A tryptophan in an exposed loop, with a second one on the neighboring helix, is the most distinctive feature of this site: a large, flat, mostly nonpolar surface that a binder can cover. The target is a MarR family transcriptional regulator from Pseudomonas, and the sequence shown may be one domain of it. The binder is an antibody Fv, a heavy and a light variable domain.

Everything below, structures and outcomes alike, is computed by models; nothing has been measured in a laboratory.

Target sequence: MAKSSGTQPKLSKVQANVMLWLSQGWDAHVPHGSVVEINGKHICNTATLHALEKAGLVAKEQSGLWTSTPEGKKLSPSYQEMDRE
Starting binder, heavy then light chain: VH: DVQLQESGPSLVKPSQTLSLTCSVTGDSSTSRAWSWIRKFPGNRLEYMGYVMLEGMVYYNPSLKSRISITRDTSKNQYYLDLNSVTTEDTATYYCANGNLQYWGQGTLVTVSA VL: DIVLTQSPATLSVTPGNSVSLSCRASQSGSKSLHWYQQKSHESPRLLIKYVSILESGIPSRFSGSGSGTDFTLSINSVETEDFGMYFCQQTHEPLTTFGGGTKLEIK

Here is the predicted structure of the unmutated complex.
Amino acid sequence: MAKSSGTQPKLSKVQANVMLWLSQGWDAHVPHGSVVEINGKHICNTATLHALEKAGLVAKEQSGLWTSTPEGKKLSPSYQEMDRE
Amino acid sequence: DVQLQESGPSLVKPSQTLSLTCSVTGDSSTSRAWSWIRKFPGNRLEYMGYVMLEGMVYYNPSLKSRISITRDTSKNQYYLDLNSVTTEDTATYYCANGNLQYWGQGTLVTVSA
Amino acid sequence: DIVLTQSPATLSVTPGNSVSLSCRASQSGSKSLHWYQQKSHESPRLLIKYVSILESGIPSRFSGSGSGTDFTLSINSVETEDFGMYFCQQTHEPLTTFGGGTKLEIK
Repeated sequence: MAKSSGTQPKLSKVQANVMLWLSQGWDAHVPHGSVVEINGKHICNTATLHALEKAGLVAKEQSGLWTSTPEGKKLSPSYQEMDRE
Repeated sequence: DVQLQESGPSLVKPSQTLSLTCSVTGDSSTSRAWSWIRKFPGNRLEYMGYVMLEGMVYYNPSLKSRISITRDTSKNQYYLDLNSVTTEDTATYYCANGNLQYWGQGTLVTVSA
Repeated sequence: DIVLTQSPATLSVTPGNSVSLSCRASQSGSKSLHWYQQKSHESPRLLIKYVSILESGIPSRFSGSGSGTDFTLSINSVETEDFGMYFCQQTHEPLTTFGGGTKLEIK
């Protein structure tokens, strides 16, 4: 996919929440079936990870863990969805 | 490649606020969340909380009334304030990145009269 | 809170022998169980994440296994640099907790 420096993909609320966690350096793993967990929470299903992978925002490591790509870490607007202090 | 260093007082009186600074140097591009953990005498580890990139926080519920974790992104520094300390808060305090891959060296804080 | 119970509290071993360290969780977790080493006067060092995934740079003599509530860290052919404290950690819930530790010491 061609990338433009002035364009960011629109993410669903679920996708944005996943990227909030992964861009902070957390891992996602699939303990069983299609369940995806981050930091003890069932955060999404595997279809969400695959959609984000197709968008170039996450990658599956050889270990089976999912992490953010450098491009995924650039999604600053997505960080506004969580509680703040 | 990334280094974390805790700093602050080693002795704090009961009822005062314990304040520590975590200074992060080196390549921190893979971590944008920072945690505080403490180890009590007797080797018990307790997770205290984290702060994320834009100030989002999580606190251990047992500490929630007394704890504040903040950041100054221009200095790449992260701060722990623990109010109303007692001798039971005597511990070695560590900062770490969000998933606890990288830890600071730790600083012993003694709370005594 | 998820309570992690580690056993034994102290394990004495002669270098070259193999050991297993136990961590039992008070409730079943989805493989969000990790292991740390802490040597004297050092900070904790992540060894194994998600039960069995060896962290980069950790010697292959370390391995992890387990499921449900029972988890094991194994060290094949213990070396002198392996002595110290070992902690398990769960991240199944947002409040991460640690086991009480196992001290591995020279016999």

Numbering runs sequentially along each chain. H: and L: mark the binder's heavy and light chains; a residue without a prefix belongs to the target. At the start, H:Tyr50 and H:Asn99 pack against the loop tryptophan, Trp26, and H:Arg32 pairs backbone to backbone with Gln24. On the light side, L:Tyr50 lies over Asp27, His29 and Leu65, while L:Ser30 reaches Glu37. Each variant changes the working design, the best so far.

### L:Glu93 to Gln

Q: L:Glu93, in the third light-chain loop (CDR-L3), makes only slight contact with Gly40. Glutamine keeps nearly the same size but drops the negative charge. Does predicted binding survive this replacement intact?

A: Yes, it is predicted to stay about the same, and the working design keeps Glu93. Gln93 makes the same slight contact with Gly40. The charge probably matters little here because no close partner depends on it.

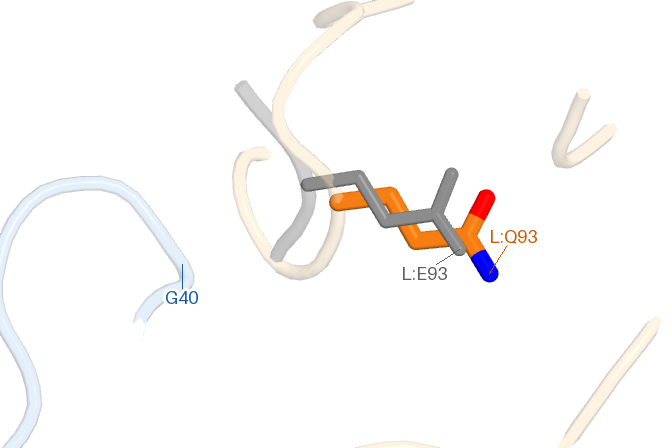
L:Glu93 (gray) to Gln (orange), with target Gly40 in blue. The close-ups each come from a single predicted structure, whose polar contacts are dashed; some don't hold up in repeat predictions, and the text doesn't count them.

### H:Glu54 to Leu

Q: H:Glu54, in CDR-H2, lightly touches Gln80. True or false: the variant with leucine here is predicted to bind less tightly than the working design.

A: False; it is predicted to bind more tightly, and Leu54 is carried forward. The new side chain lies near Pro77 and Arg84, and neighboring H:Leu53 now packs on Gln24 as well. A likely reason is that a nonpolar side chain suits the proline surface better than a charged one.

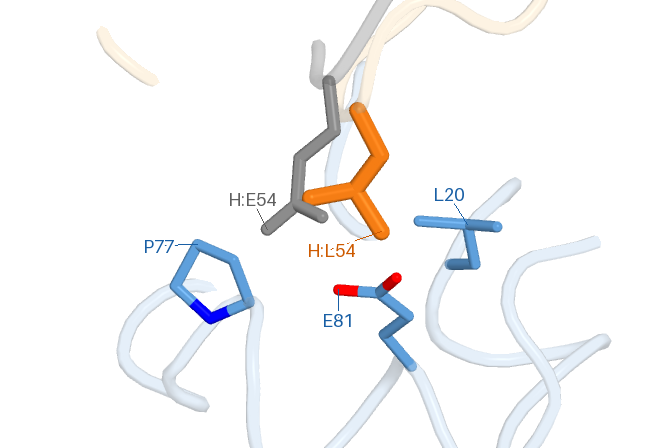
H:Glu54 to Leu, the old binder laid onto the new pose, with target Leu20, Pro77 and Glu81.

### H:Leu53 to Tyr, H:Met56 to Leu, L:Ile53 to Trp

Q: H:Leu53 packs on Gln24 and bonds to it through its own backbone. H:Met56 packs on Leu20, and L:Ile53, in CDR-L2, sits on Ser63 and Leu65. If the working design acquires all three replacements, which way does predicted binding move?

A: Downward, and by a large margin, so none is kept. The model finds no trustworthy placement for the variant, leaving no new contacts to interpret. The added bulk of tyrosine and tryptophan may be hard to fit, but the three changes cannot be separated.

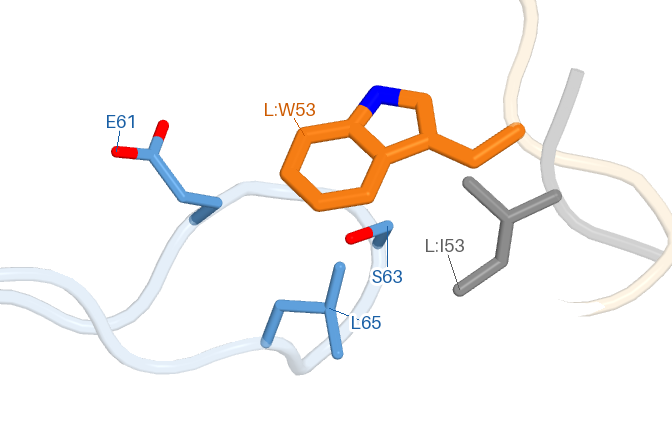
L:Ile53 to Trp, with target Glu61, Ser63 and Leu65.

### L:Tyr50 to His, L:Ile53 to Val, L:Glu93 to Asn

Q: L:Tyr50, in CDR-L2, hydrogen-bonds to Asp27 and packs on Asp27, His29 and Leu65. L:Ile53 packs on Ser63 and Leu65, and L:Glu93 grazes Gly40. Does predicted binding survive these three smaller side chains?

A: No, it weakens greatly, and the working design is unchanged. Again the modelled complex is too uncertain to read contacts from. Lost packing surface is a plausible cause, though the result does not say which replacement is responsible.

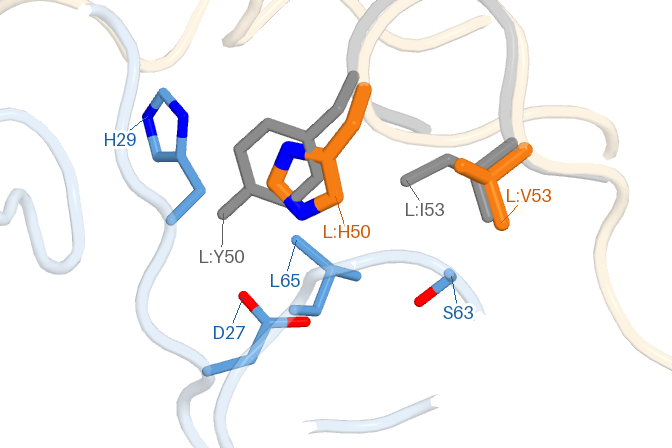
L:Tyr50 to His and L:Ile53 to Val, laid onto the earlier design's pose, with target Asp27, His29, Ser63 and Leu65.

### L:Ser30 to Asp, L:Tyr50 to Arg

Q: L:Ser30, in CDR-L1, packs on Pro31 and hydrogen-bonds to Glu37; L:Tyr50 holds Asp27, His29 and Leu65 as before. True or false: the variant carrying both replacements is predicted to bind less tightly than the working design.

A: True; it is predicted to bind far less tightly, and both changes are dropped. The binder adopts a different pose, with Asp30 against Lys41 and Arg50 against Asn39. Aspartate shares its negative charge with Glu37, which may help push the old arrangement apart.

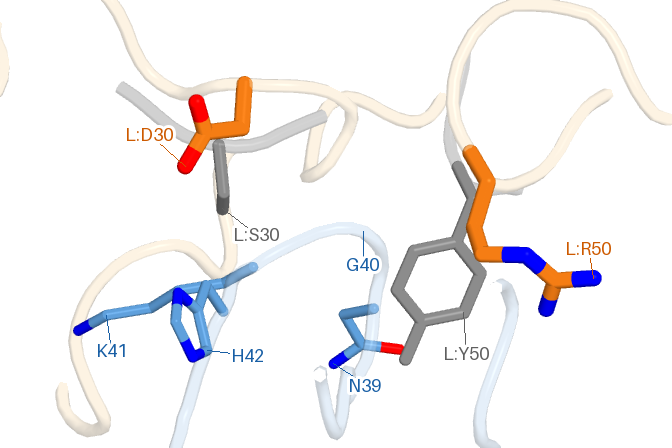
L:Tyr50 to Arg and L:Ser30 to Asp, the old binder laid onto the new pose, with target Asn39, Gly40, Lys41 and His42.

### L:Glu93 to Gln, L:Pro94 to Gly

Q: In CDR-L3, L:Glu93 grazes Gly40 and L:Pro94 grazes Asn39 and Lys41. In a hypothetical where the working design acquires both replacements, which direction does predicted binding take?

A: Upward, and both are carried forward. Gln93 and Gly94 now form backbone-to-backbone hydrogen bonds with Gly40 and Asn39, and H:Met52 packs on Trp26. In exchange, L:Tyr50 loses its hydrogen bond to Asp27, L:Ser30 its packing on Pro31, and L:Thr91 its backbone bond to Gly40. Gln93 alone made little difference in the starting design, so Gly94 probably contributes, perhaps because glycine is small and flexible.

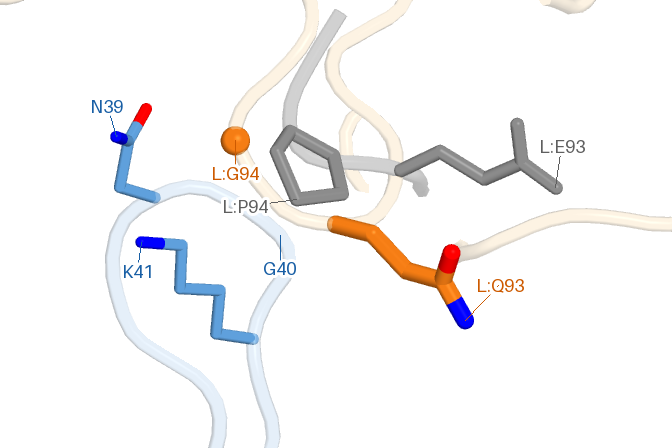
L:Pro94 to Gly and L:Glu93 to Gln, with target Asn39, Gly40 and Lys41.

### H:Ser31 to Leu, L:Tyr50 to Lys

Q: H:Ser31, in CDR-H1, lightly touches Gln24 and Gly25. L:Tyr50 packs on Asp27, His29 and Leu65. Does predicted binding survive a leucine and a lysine at these places?

A: No, it weakens greatly, and the working design stays as it was. Lys50 does gain a salt bridge with Asp27 and still packs on His29 and Leu65. But Leu31 finds no steady contact, and H:Arg32 and L:Ser32 lose hydrogen bonds to Lys73 and His29. The new charge pair evidently does not make up for the rest.

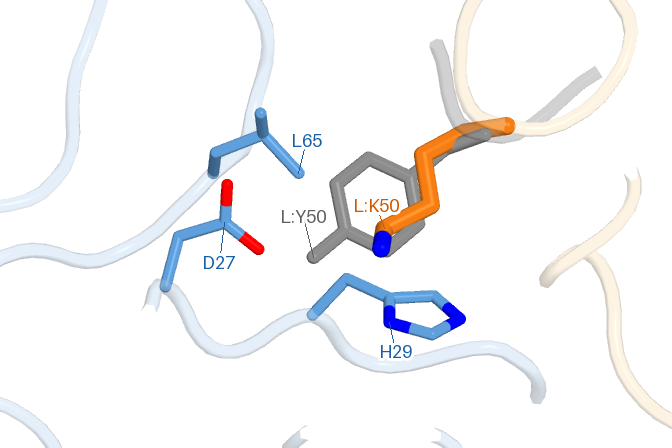
L:Tyr50 to Lys, with target Asp27, His29 and Leu65.

### H:Ser31 to Asn, H:Met56 to Ile, L:Ser32 to Asn

Q: H:Ser31 lightly touches Gln24 and Gly25, H:Met56 packs on Leu20, and L:Ser32, in CDR-L1, hydrogen-bonds to His29. True or false: with all three replaced, the variant is predicted to bind less tightly than the working design.

A: False; it is predicted to bind more tightly, and all three are carried forward. Their own contacts are modest: Asn31 near Gln24, Ile56 near Leu20, Asn32 near His29, Asn39 and Gly40. The visible gain is next door, where L:Ser30 packs on Pro31 and bonds to Glu37 again. Which replacement matters most remains open.

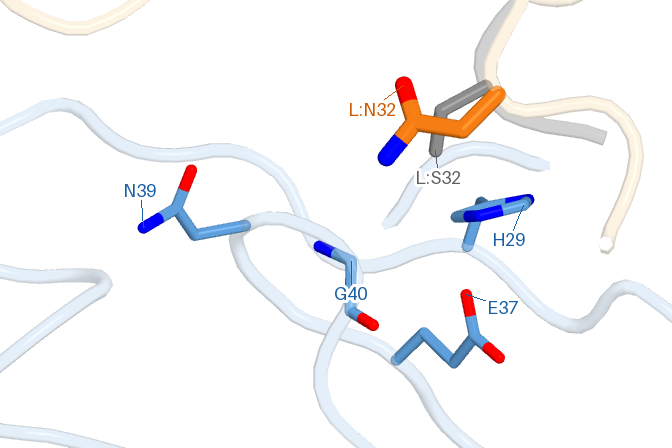
L:Ser32 to Asn, with target His29, Glu37, Asn39 and Gly40.

### H:Leu54 to Tyr, H:Gly98 to Tyr, L:Lys49 to Met

Q: H:Leu54 packs on Pro77 and Ser78. H:Gly98, in CDR-H3, grazes Trp26, and L:Lys49, a framework residue, packs on Leu65. If the working design takes on all three replacements, where does predicted binding go?

A: Downward, plainly, so the three are discarded. Tyr54 moves to Leu20 and Gln80, and Tyr98 packs on Gly25 and Trp26, bonding to the backbone of Gly25. Met49 has no steady contact, H:Asn99 loses its bond to Gly25, and L:Ile53 leaves Leu65. The new aromatic contacts seem not to repay those losses.

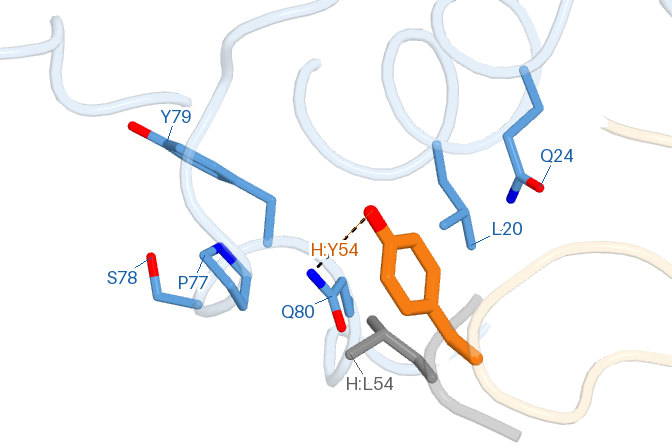
H:Leu54 to Tyr, with target Leu20, Gln24, Pro77, Ser78, Tyr79 and Gln80.

### L:Lys31 to Glu

Q: L:Lys31, in CDR-L1, only grazes His29. Does predicted binding survive a full reversal of its charge?

A: Yes, it holds about level, and the working design keeps Lys31. Glu31 grazes His29 in the same way, although L:Tyr50 no longer packs on Asp27. The position is probably too far out for its charge to count for much.

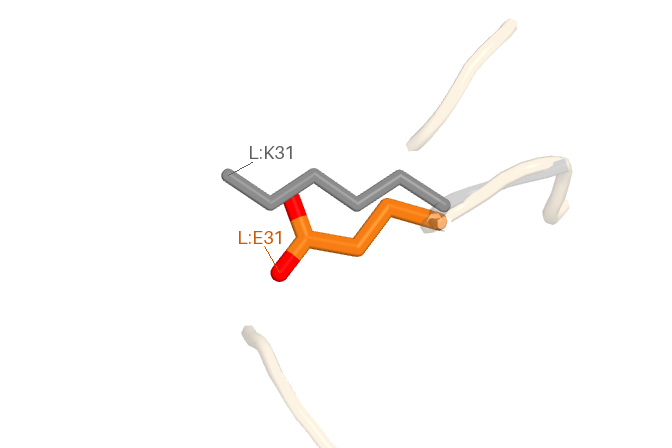
L:Lys31 to Glu, with no target residue close enough to be drawn.

### H:Arg32 to Ser, L:His92 to Tyr, L:Gly94 to Leu

Q: H:Arg32, in CDR-H1, packs on Gln24 and pairs with it backbone to backbone. L:His92 grazes Gly40, and L:Gly94 makes its backbone bond with Asn39. True or false: this triple variant is predicted to bind less tightly than the working design.

A: True; it is predicted to bind far less tightly, and nothing is kept. The pose shifts: Ser32 only brushes Gln24, Leu94 packs on Glu85, and the backbone bonds of L:94 and L:93 disappear. New hydrogen bonds from L:Asn32 and L:Tyr50 do not compensate. Leucine's bulk may disturb the close backbone pairing, but the changes are not separated.

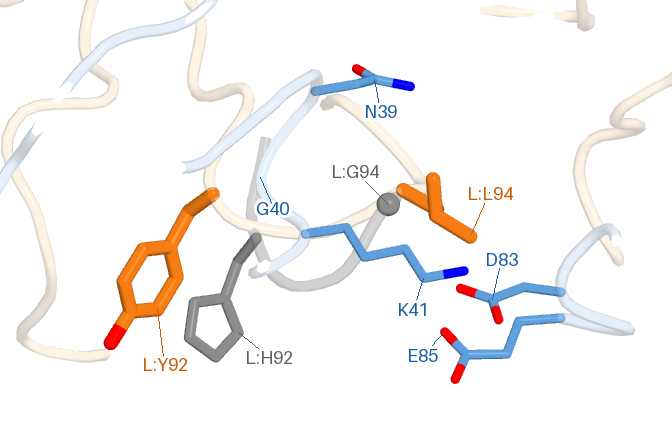
L:Gly94 to Leu and L:His92 to Tyr, with target Asn39, Gly40, Lys41, Asp83 and Glu85.

### L:Thr96 to Ser

Q: L:Thr96, in CDR-L3, has no steady contact with the target. In a hypothetical where it becomes serine, which direction does predicted binding move?

A: Nowhere much; it stays about flat, and threonine remains. Ser96 also makes no steady contact. Nearby, L:Asn32 gains hydrogen bonds to His29 and Glu37 and L:Tyr50 one to Asp27, while L:Thr91 leaves Asn39. The contacts do not explain why these gains bring no benefit.

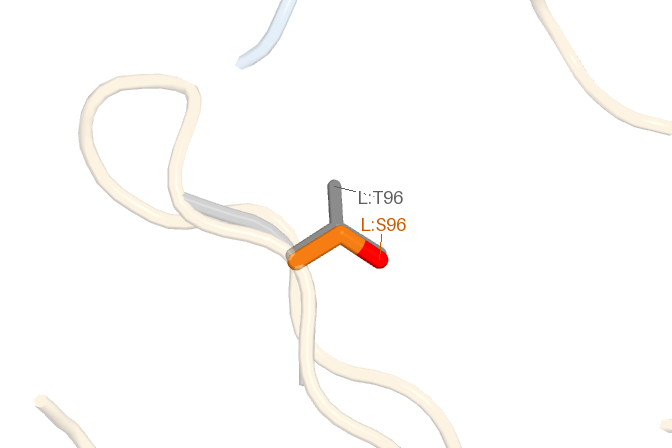
L:Thr96 to Ser, with no target residue close enough to be drawn.

### L:Leu95 to Arg

Q: L:Leu95, also in CDR-L3, has no steady target contact. Does predicted binding survive a long, positively charged side chain here?

A: Yes, roughly intact, and the working design keeps Leu95. Arg95 touches nothing steadily either, which likely explains the small effect.

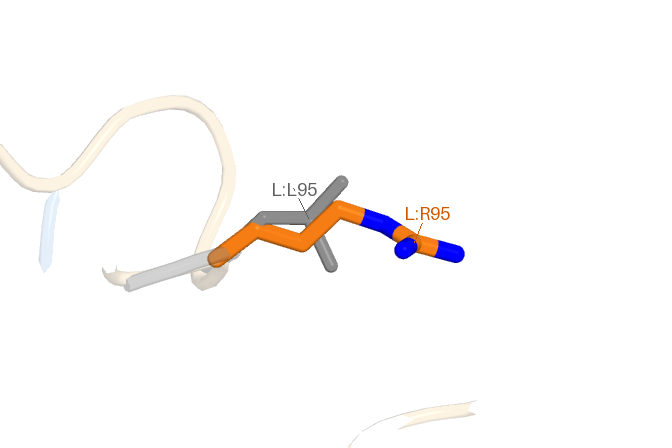
L:Leu95 to Arg, with no target residue close enough to be drawn.

### H:Ser29 to Ala, L:Tyr50 to Ile

Q: H:Ser29, in CDR-H1, grazes Ser23, while L:Tyr50 packs on Asp27, His29 and Leu65. True or false: the variant with both replacements is predicted to bind less tightly than the working design.

A: True; it is predicted to bind less tightly, and both are dropped. Ala29 has no steady contact, and Ile50 keeps only His29. L:Ser30 also leaves Pro31, and L:Gly94 loses its bond to Asn39. Isoleucine is smaller than tyrosine and probably covers less of the site.

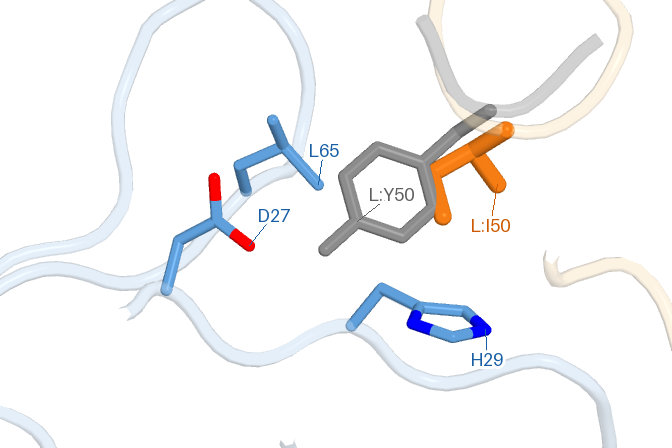
L:Tyr50 to Ile, with target Asp27, His29 and Leu65.

### L:Ser30 to Pro, L:Ile53 to His, L:Thr91 to Tyr

Q: L:Ser30 packs on Pro31 and bonds to Glu37, L:Ile53 packs on Ser63 and Leu65, and L:Thr91 packs on Asn39. If all three are replaced, which way does predicted binding move?

A: Downward, by a large margin; the working design stands. The new side chains pack on much the same residues, and L:Lys49 gains a salt bridge with Asp27. However, the bonds to Glu37 and from L:Gly94 to Asn39 are gone. Proline has no side-chain hydroxyl to replace serine's, which may be part of the cost.

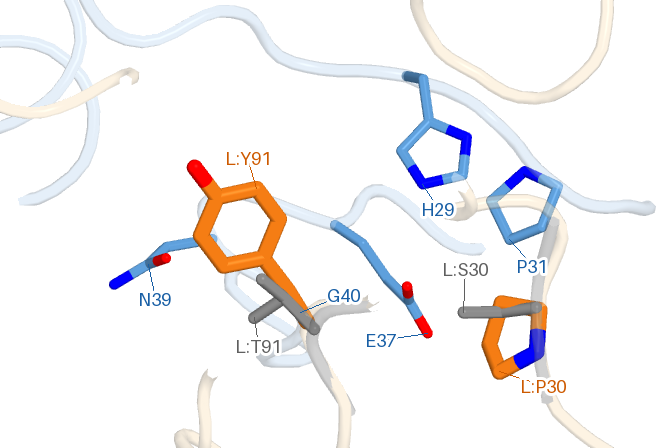
L:Ser30 to Pro and L:Thr91 to Tyr, with target His29, Pro31, Glu37, Asn39 and Gly40.

### H:Thr30 to Arg, H:Tyr50 to Trp, L:Tyr50 to Val

Q: H:Thr30 grazes Gln24, Gly25 and Lys73. H:Tyr50, in CDR-H2, packs on Trp21 and Trp26, and L:Tyr50 covers Asp27, His29 and Leu65. Does predicted binding survive this set?

A: No, it weakens greatly, and none is adopted. Trp50 still packs on both tryptophans, but Arg30 sits against Lys73, Val50 keeps only His29, and H:Asn99 loses its bond to Gly25. Arg30 and Lys73 are both positively charged, a likely poor match.

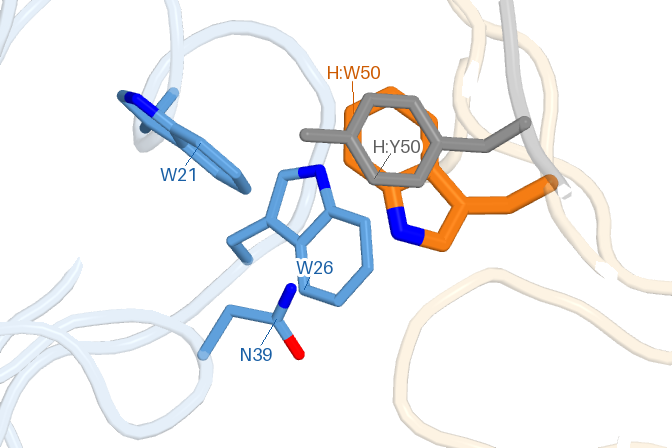
H:Tyr50 to Trp, with target Trp21, Trp26 and Asn39.

### H:Tyr50 to Leu, H:Leu54 to Glu, L:Tyr50 to Phe

Q: H:Tyr50 packs on Trp21 and Trp26, H:Leu54 on Pro77 and Ser78, and L:Tyr50 on Asp27, His29 and Leu65. True or false: the variant with all three replaced is predicted to bind less tightly than the working design.

A: True; it is predicted to bind far less tightly, and the working design is kept. No dependable pose emerges, so the contacts cannot show which change does the harm. Glutamate does put a charge back where leucine meets proline, a plausible contributor.

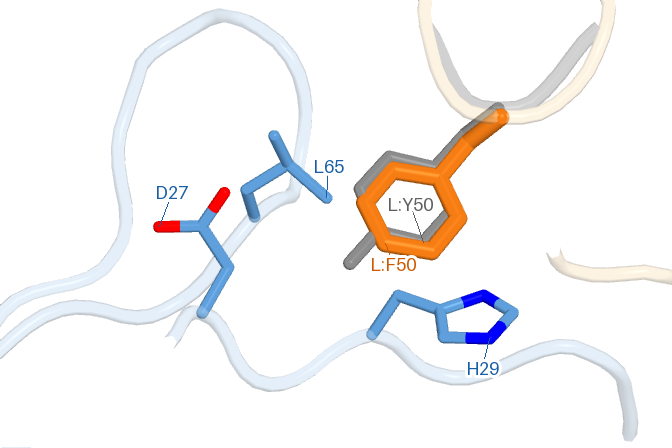
L:Tyr50 to Phe, laid onto the earlier design's pose, with target Asp27, His29 and Leu65.

### The design that remains

The overall best is the working design with H:Asn31, H:Leu54, H:Ile56, L:Asn32, L:Gln93 and L:Gly94. It is predicted to bind far better than the start.

Final binder, heavy then light chain: VH: DVQLQESGPSLVKPSQTLSLTCSVTGDSSTNRAWSWIRKFPGNRLEYMGYVMLLGIVYYNPSLKSRISITRDTSKNQYYLDLNSVTTEDTATYYCANGNLQYWGQGTLVTVSA VL: DIVLTQSPATLSVTPGNSVSLSCRASQSGSKNLHWYQQKSHESPRLLIKYVSILESGIPSRFSGSGSGTDFTLSINSVETEDFGMYFCQQTHQGLTTFGGGTKLEIK

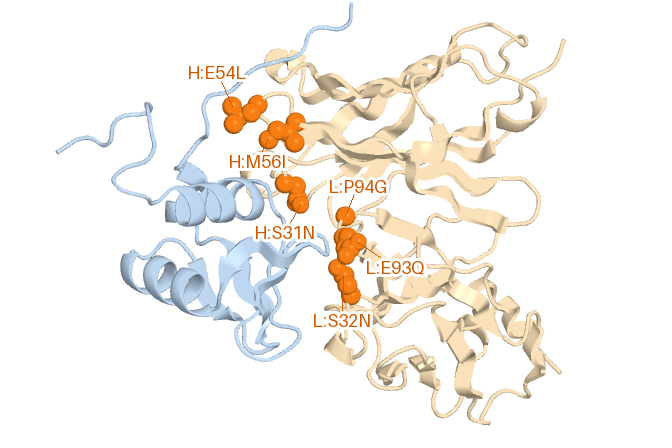
The whole final complex, target pale blue and binder pale orange, with side chains that differ from the start as orange spheres.

### What this target wants from a binder

On the heavy side, the predictions favor a tyrosine at H:50 over Trp21 and Trp26, and a nonpolar leucine at H:54 against Pro77. Only the first step at H:54, glutamate to leucine, was tested alone. H:Arg32 pairs with Gln24, and its one replacement, serine, fell within a losing group.

On the light side, L:Tyr50 looks central. Histidine, arginine, lysine, isoleucine, valine and phenylalanine all appear in weaker variants, though always with other changes. Neither a charge pair with Asp27 nor an aromatic ring alone is shown to suffice. L:Ser30, small and polar, suits Pro31 and Glu37, and L:Ile53 suits Leu65; their replacements also fared badly, but only in groups. At L:93 and L:94, the predictions favor glutamine and glycine, whose backbones meet Gly40 and Asn39.

Best avoided, on this evidence, are charge at H:54 and bulk at L:94, the latter with more doubt. L:31, L:95 and L:96 tolerate the single changes tried, so they offer freedom but little predicted gain.